Student: How does the starting nanobody sit on its target, a CBS domain-containing protein from Oscillospiraceae?

Target: MKVRDIMTNPAISVTGEDTVCEAARVMQAHNIGALPVVSEKNTVDGIVTDRDIVLRTVSRGKDACEMKVKDIMTTEVEKITPDTDIKDAVKRLGTDKIRRVPVIEKNELVGMLSIGDIATQSGFNAEIAEAICEISK

Starting nanobody: QVQLQESGGGLVQAGGSLRLSCAASGTSLIDYRVGWYRQAPGKERELVAGISIVGSTYYADSVKSRFTISRDNAKNTVYLQMNSLKPEDTAVYYCAARELGVTRYSYWGQGTQVTVSS

In silico complex, binder last:
């Protein structure tokens, strides 16, 4: 089973010029905690998380509606390909301590893989449990 | 379905001003980012101004300080005030809209011609 078989497609995303509060609204509307940040060419420039918003705007008393996503996003982005085997992808999520990862093909965003996407499949319970343990610390 | 209609284009002398309007029907623009693009003959379409749901704005360097984008959600309309117009501003101007979570502009108007004579 490959990442392309279960990944979320199309991926929900934002741009660096979107405001942080708009990113938060996207997170709320789709019940997700991480968004890929893309260029006009659909290349991934970064990732922004609900934790980033809390730690880099709210906790510092800044107005999220006056800040742009590019100002708080993480630019070192862990990525996988659609041809990655699911067991390898689950291990990668655990090792990198992330619950969601952008799926990239030819430098373009093609999807998003979450640990929840994998959890709806049978046959990965041991791998998911190990990954959750590593993510949780 | 969102439909966008531009108006306010025309012929103006260099140094003059025009105000473009983008009226929407079929849905409210309150939850949409709106942008103004322009396309001169033989050139690619470029984003010249954008306005977020919360009123945060973007301007291309070529139009900064001369153009002002604004929105009136009660009238379901976005405006582009273009001051100190130059012949290089001559283009077809398009209004475009996108939802949050979608980075590609999916809804486009028909365009309005702006011609700036020297």
């Amino acid at each position: 089973m490959k990442v392309r078989d279960i990944m979320t497609n199309p991926a929900i995303s934002v741009t660096g010029e979107d405001t942080v509060c708009e990113a938060a609204r996207v997170m709320q509307a789709h019940n997700i905690g991480a968004l890929p940040v893309v260029s006009e060419k659909n290349t991934v420039d970064g990732i922004v998380t609900d934790r980033d918003i809390v730690l880099r705007t709210v906790s510092r008393g800044k107005d999220a509606c006056e800040m742009k996503v590019k100002d708080i996003m993480t630019t070192e982005v862990e990525k996988i390909t659609p041809d990655t085997d699911i067991k390898d992808a689950v291990k990668r999520l655990g090792t990198d301590k992330i619950r969601r990862v952008p799926v990239i093909e030819k430098n373009e965003l093609v999807g998003m893989l979450s640990i929840g996407d994998i959890a709806t499949q049978s046959g990965f319970n041991a791998e998911i449990a190990e990954a959750i343990c590593e993510i949780s610390k | 379905q969102v439909q966008l209609q531009e108006s306010g284009g025309g012929l103006v002398q260099a140094g003059g001003s025009l105000r473009l309007s983008c009226a929407a029907s079929g849905t409210s623009l309150i939850d949409y980012r709106v942008g103004w693009y322009r396309q001169a003959p033989g050139k690619e379409r470029e984003l010249v101004a954008g306005i977020s749901i919360v009123g945060s704005t973007y301007y291309a360097d070529s139009v900064k300080s001369r153009f002002t984008i604004s929105r009136d959600n009660a009238k379901n309309t976005v405006y582009l005030q273009m001051n100190s117009l130059k012949p290089e501003d001559t283009a077809v101007y398009y209004c475009a809209a996108r939802e949050l979570g979608v980075t590609r502009y999916s809804y486009w108007g028909q365009g309005t011609q702006v011609t700036v004579s020297s």

Tutor: All structures and outcomes here come from computation rather than measurement. Numbering each chain sequentially, binder Arg33 in CDR1 forms salt bridges with target Asp18 and Glu22. CDR2 lies against the target helix bearing Cys21, Glu22 and Arg25, and reaches Cys65. CDR3 meets that helix, Asp18, the loop around Ser13 and strand residue Val38. Each trial is compared with the parent sequence, the best design so far.

Student: Binder Ile53 has a backbone hydrogen bond to target Glu22 and touches Arg25, while binder Leu100 rests on Glu22, Arg25 and Val26. Assess whether I53Y/L100K damages predicted binding.

Tutor: It does, severely, and no reliable pose emerges. Lysine may be unwelcome beside target Arg25, or tyrosine too bulky; either swap could be responsible.

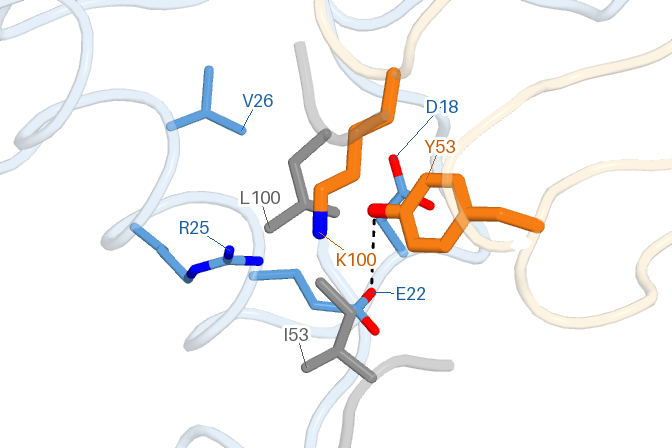
I53Y/L100K near target Glu22, Arg25 and Val26, with old side chains gray, new ones orange and target residues blue. These views use one predicted model apiece and draw its polar contacts as dashes; the description keeps to bonds found in a majority of the models.

Student: R33K/L100I alters that leucine and the arginine bridging target Asp18 and Glu22. Is it predicted to bind worse than the parent?

Tutor: Yes, far worse, again without a dependable pose. Charge and hydrophobicity are preserved, so shape probably matters at one or both positions.

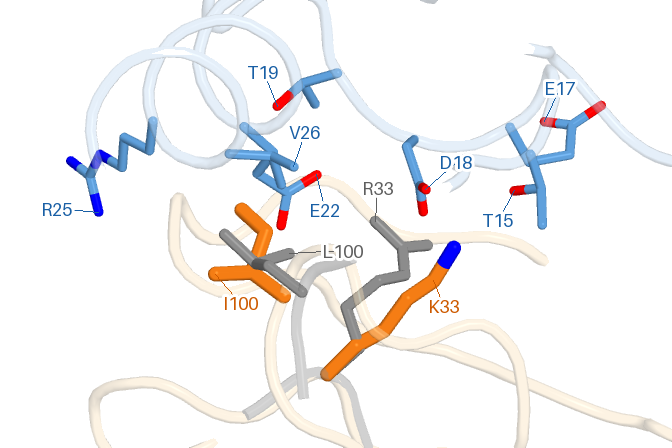
R33K/L100I overlaid on the parent's pose, near target Asp18, Glu22 and Val26.

Student: Would I53L alone, beside target Glu22 and Arg25, improve our predicted hit?

Tutor: Yes, an improvement, and it becomes the parent. Leu53 keeps the backbone bond but leaves Arg25. Binder Ser52 gains a hydrogen bond to target Glu22 and Val54 reaches Thr19, while binder Arg33 trades its Glu22 bridge for contact with Glu17. The different branching may let CDR2 settle better.

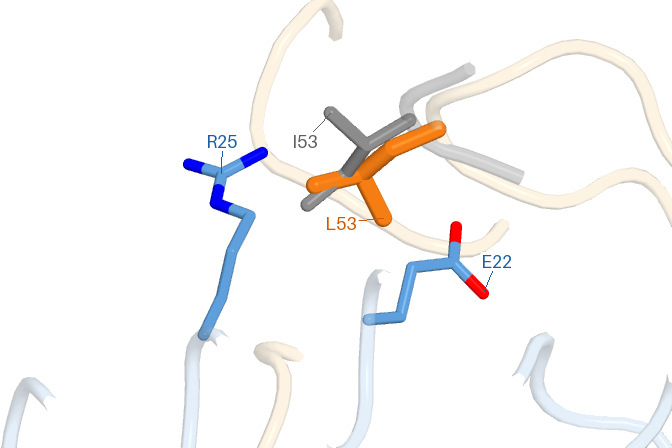
I53L beside target Glu22 and Arg25.

Student: Binder Gly101 bonds backbone to backbone with target Ser13. Briefly: G101R and predicted binding?

Tutor: Impairs it greatly, leaving no trustworthy pose. This close approach may require glycine's small size or flexibility.

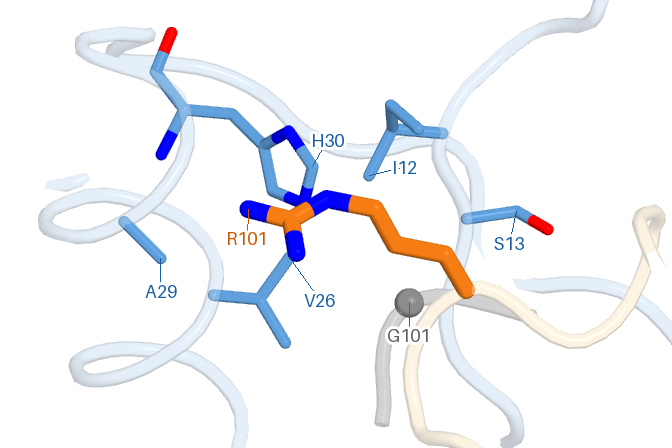
G101R overlaid on the parent's pose, near target Ile12, Ser13 and Val26.

Student: Binder Tyr58 leans on target Glu17. Assess whether Y58N damages predicted binding.

Tutor: It doesn't; binding improves, and we keep it. Asn58 still touches Glu17, and binder Val54 gains a backbone hydrogen bond to target Glu22. A smaller polar residue may ease CDR2's fit.

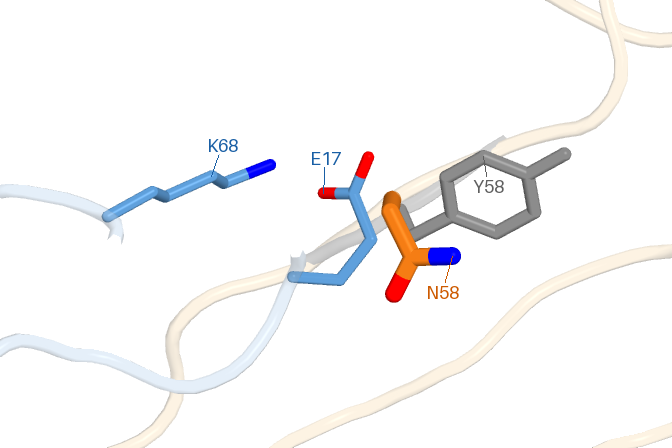
Y58N with target Glu17 and Lys68.

Student: Binder Val34 has no lasting target contact, while Leu53 touches and hydrogen-bonds to target Glu22. Is V34M/L53I worse in the predictions?

Tutor: Yes, it is worse. Met34 makes no steady contact and Ile53 keeps its backbone bond, but binder Ser52 and Val54 lose theirs to Glu22. That may explain the drop, which fits the earlier preference for leucine, though methionine could contribute.

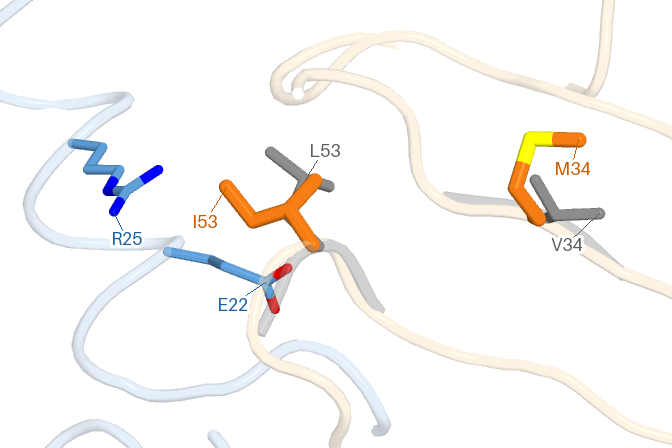
V34M/L53I with target Glu22 and Arg25.

Student: Binder Thr103 now hydrogen-bonds to target Ser13 and covers Ser13, Val14, Thr15 and Val38. Would T103P improve our predicted hit?

Tutor: No, a setback. Proline covers the same residues but loses the hydrogen bond, probably a real cost in this parent.

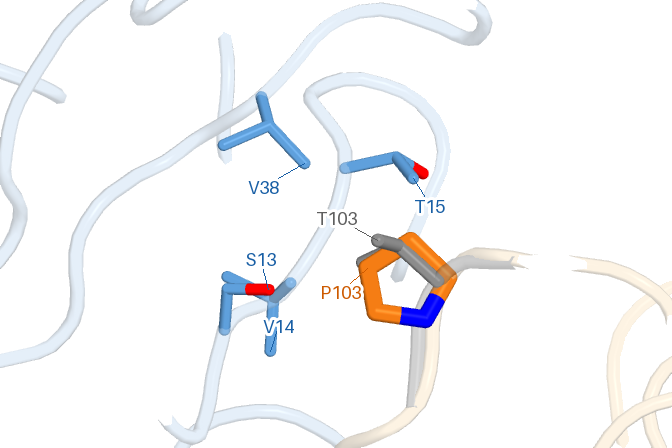
T103P against target Ser13, Val14, Thr15 and Val38.

Student: D31G/N58D/E99D/T103P changes that threonine, the asparagine on target Glu17, and two binder residues without steady contacts. What happens to predicted binding?

Tutor: It falls sharply. Pro103 again lacks the hydrogen bond, Asp58 puts negative charge beside target Glu17, and binder Val54 loses its Thr19 contact and Glu22 bond. Positions 31 and 99 still make no steady contact. Repulsion plausibly contributes, but isn't isolated.

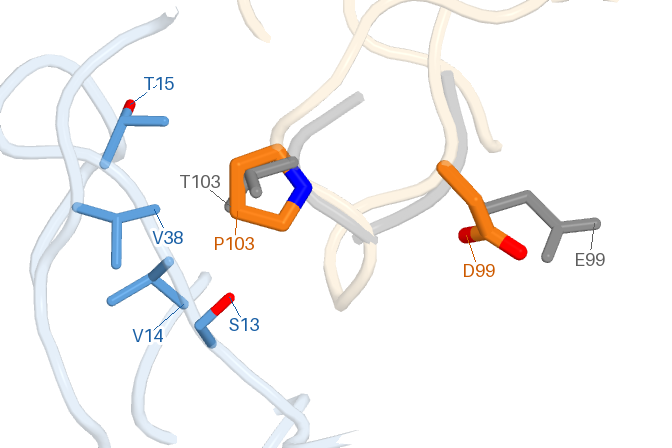
E99D and T103P, with target Ser13, Val14, Thr15 and Val38.

Student: Binder Tyr105 only grazes target Glu40. Assess whether Y105R damages predicted binding.

Tutor: It does, badly, and no convincing pose remains. So light a contact doesn't explain this; perhaps the tyrosine supports CDR3's shape.

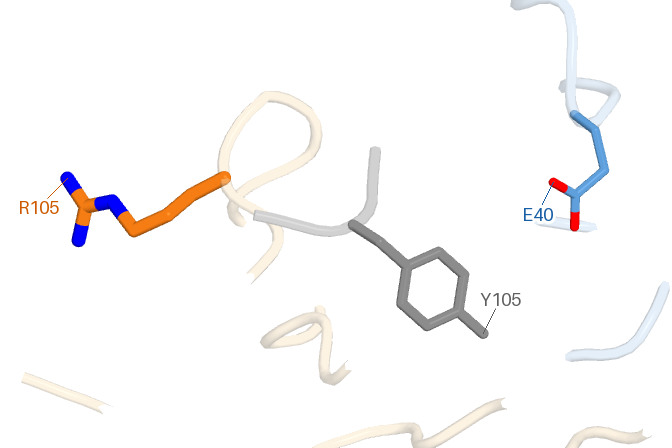
Y105R overlaid on the parent's pose, near target Glu40.

Student: Binder Val102 just brushes target Ser13. Is V102Y predicted to bind worse?

Tutor: No, it is about equivalent, so the parent stays. Tyr102 lies against target Ile12, but binder Val54 loses contact with Cys65, perhaps cancelling the gain.

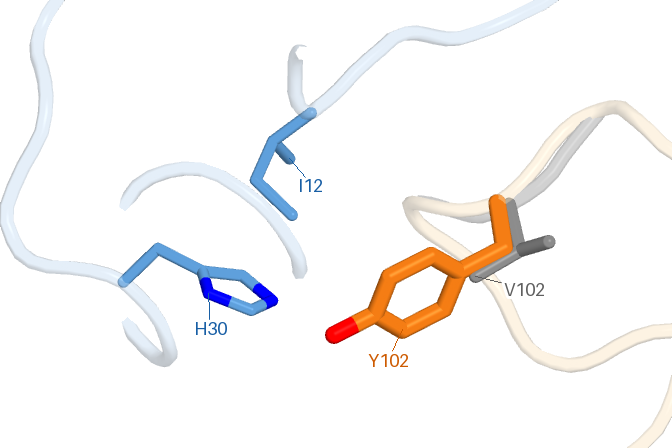
V102Y with target Ile12 and His30.

Student: Binder Ser56 skims target Thr19 and Lys68. Would S56D improve our predicted hit?

Tutor: No, a large setback. Asp56 contacts Thr19 and forms a salt bridge with Lys68, yet binder Val54 loses its bond to target Glu22. The new charge may pull CDR2 out of position or sit poorly on this largely acidic surface.

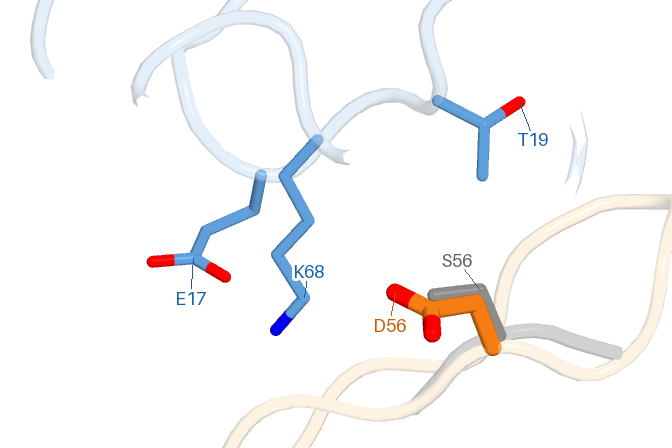
S56D near target Glu17, Thr19 and Lys68.

Student: Binder Val54 touches target Thr19, Cys21 and Cys65 and bonds to Glu22. L53I/V54H/V102Y/T103P changes it along with the residues on target Glu22 and around Ser13. Briefly: the predicted effect on binding?

Tutor: Improves it, and all four swaps carry forward. Ile53 touches target Glu22 and Arg25, His54 keeps only the two cysteines, Tyr102 meets Ile12, and Pro103 covers its usual patch. Binder Arg33 regains its Glu22 bridge but stops packing against Glu17, while binder Ser52 and Arg98 lose hydrogen bonds to Glu22 and Thr15. Only histidine is new, but it is never tried alone, and the swaps may depend on one another.

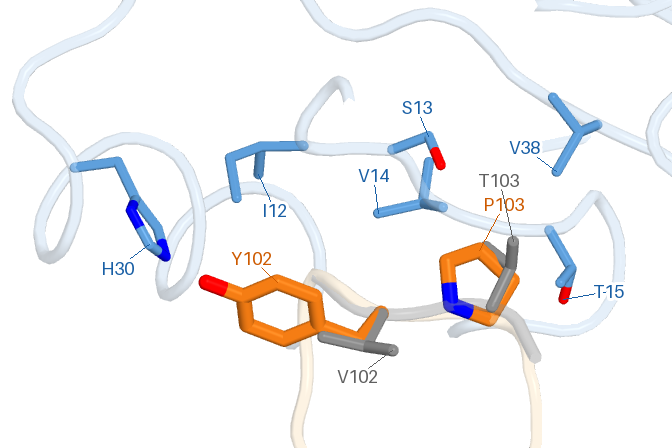
V102Y and T103P, with target Ile12, Ser13, Val14, Thr15 and Val38.

Student: Binder Ser56 now lightly touches target Thr19, Cys65 and Glu66, and Thr57 grazes Lys68. Assess whether S56L/T57G damages predicted binding.

Tutor: It doesn't; binding improves, giving a new parent. Leu56 nestles against Thr19 and Glu66, while Gly57 has no steady contact. Leucine may fill space without adding charge, though glycine's flexibility could also help.

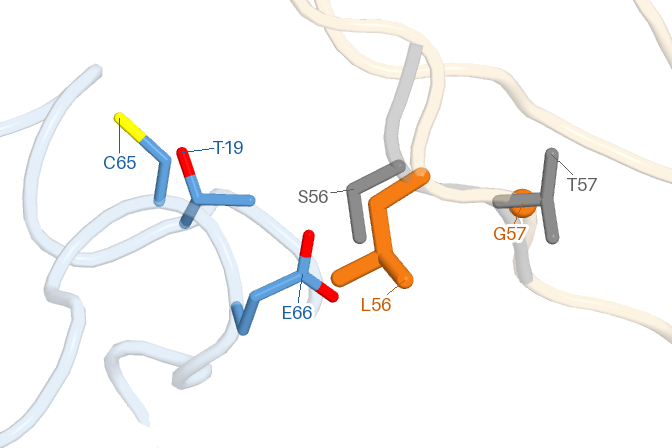
S56L/T57G near target Thr19, Cys65 and Glu66.

Student: Binder Arg33 bridges target Asp18 and Glu22 and bonds to Glu17's backbone. Is R33Y predicted to bind worse?

Tutor: Yes, much worse. Tyrosine makes only glancing contact with Glu17 and Asp18. This acidic cluster seems to need arginine's charge and, possibly, its ability to bond in several directions.

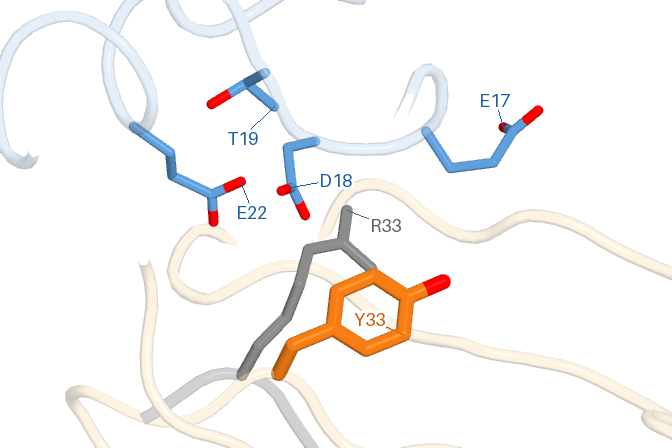
R33Y facing target Glu17, Asp18 and Glu22.

Student: Binder Ser52 now only brushes target Thr19 and Glu22, while Arg98 bridges Asp18. Would S52N/R98T improve our predicted hit?

Tutor: No, a major setback, with no credible pose. Threonine cannot form that salt bridge and asparagine may crowd CDR2, but their effects can't be separated.

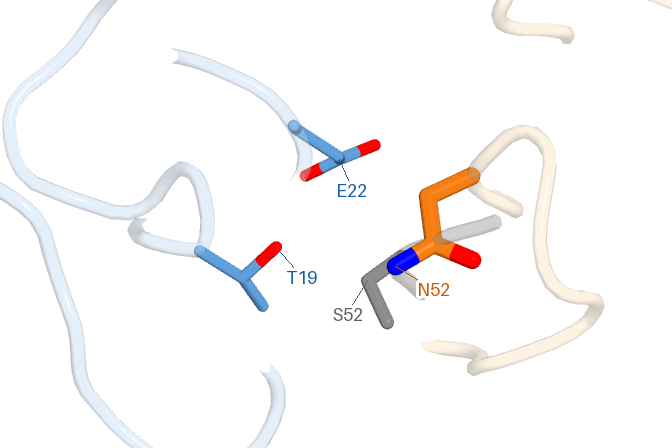
S52N near target Thr19 and Glu22.

Student: Binder Gly101 still bonds to target Ser13's backbone. Briefly: G101P and predicted binding?

Tutor: Impairs it heavily. Proline keeps that bond and touches target Ile12 and Val26, and binder Arg98 regains its Thr15 bond. However, binder Tyr102 leaves Ile12 and Pro103 leaves Ser13 and Val14. Like arginine, proline may force this loop out of shape.

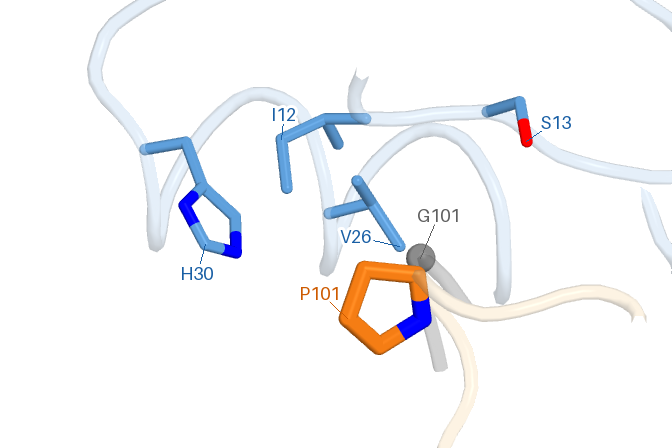
G101P near target Ile12, Ser13 and Val26.

Student: Which design is best overall?

Tutor: The current parent, carrying V54H/S56L/T57G/Y58N/V102Y/T103P, with isoleucine restored at 53. It is predicted to bind far better than the start, with a confidently modelled interface.

Final nanobody: QVQLQESGGGLVQAGGSLRLSCAASGTSLIDYRVGWYRQAPGKERELVAGISIHGLGNYADSVKSRFTISRDNAKNTVYLQMNSLKPEDTAVYYCAARELGYPRYSYWGQGTQVTVSS

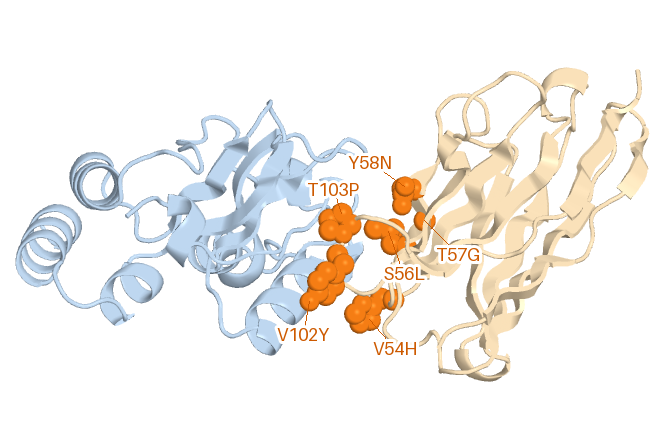
The final complex, target pale blue and binder pale orange, with side chains that differ from the start as orange spheres.

Student: So what does this target want from a binder?

Tutor: The predictions favor positive charge facing target Asp18 and Glu22: binder Arg33 most clearly, and probably Arg98. Binder Asp31 adds a salt bridge to target Arg25. Along that helix, they favor aliphatic residues at binder positions 53 and 100, with the choice of leucine or isoleucine at 53 apparently depending on context. Binder His54 covers the target's Cys21 and Cys65, Leu56 meets Thr19 and Glu66, and a small neutral residue at 58 suits Glu17.

In CDR3, they favor keeping Gly101 against target Ser13's backbone, and keeping Tyr105 despite its slight contact. Binder Tyr102 and Pro103 cover the patch from target Ile12 to Thr15, plus Val38, though neither helps alone. The predictions argue against aspartate at binder position 56 and perhaps 58, against replacing Gly101, and against assuming that an extra contact or salt bridge makes a better design.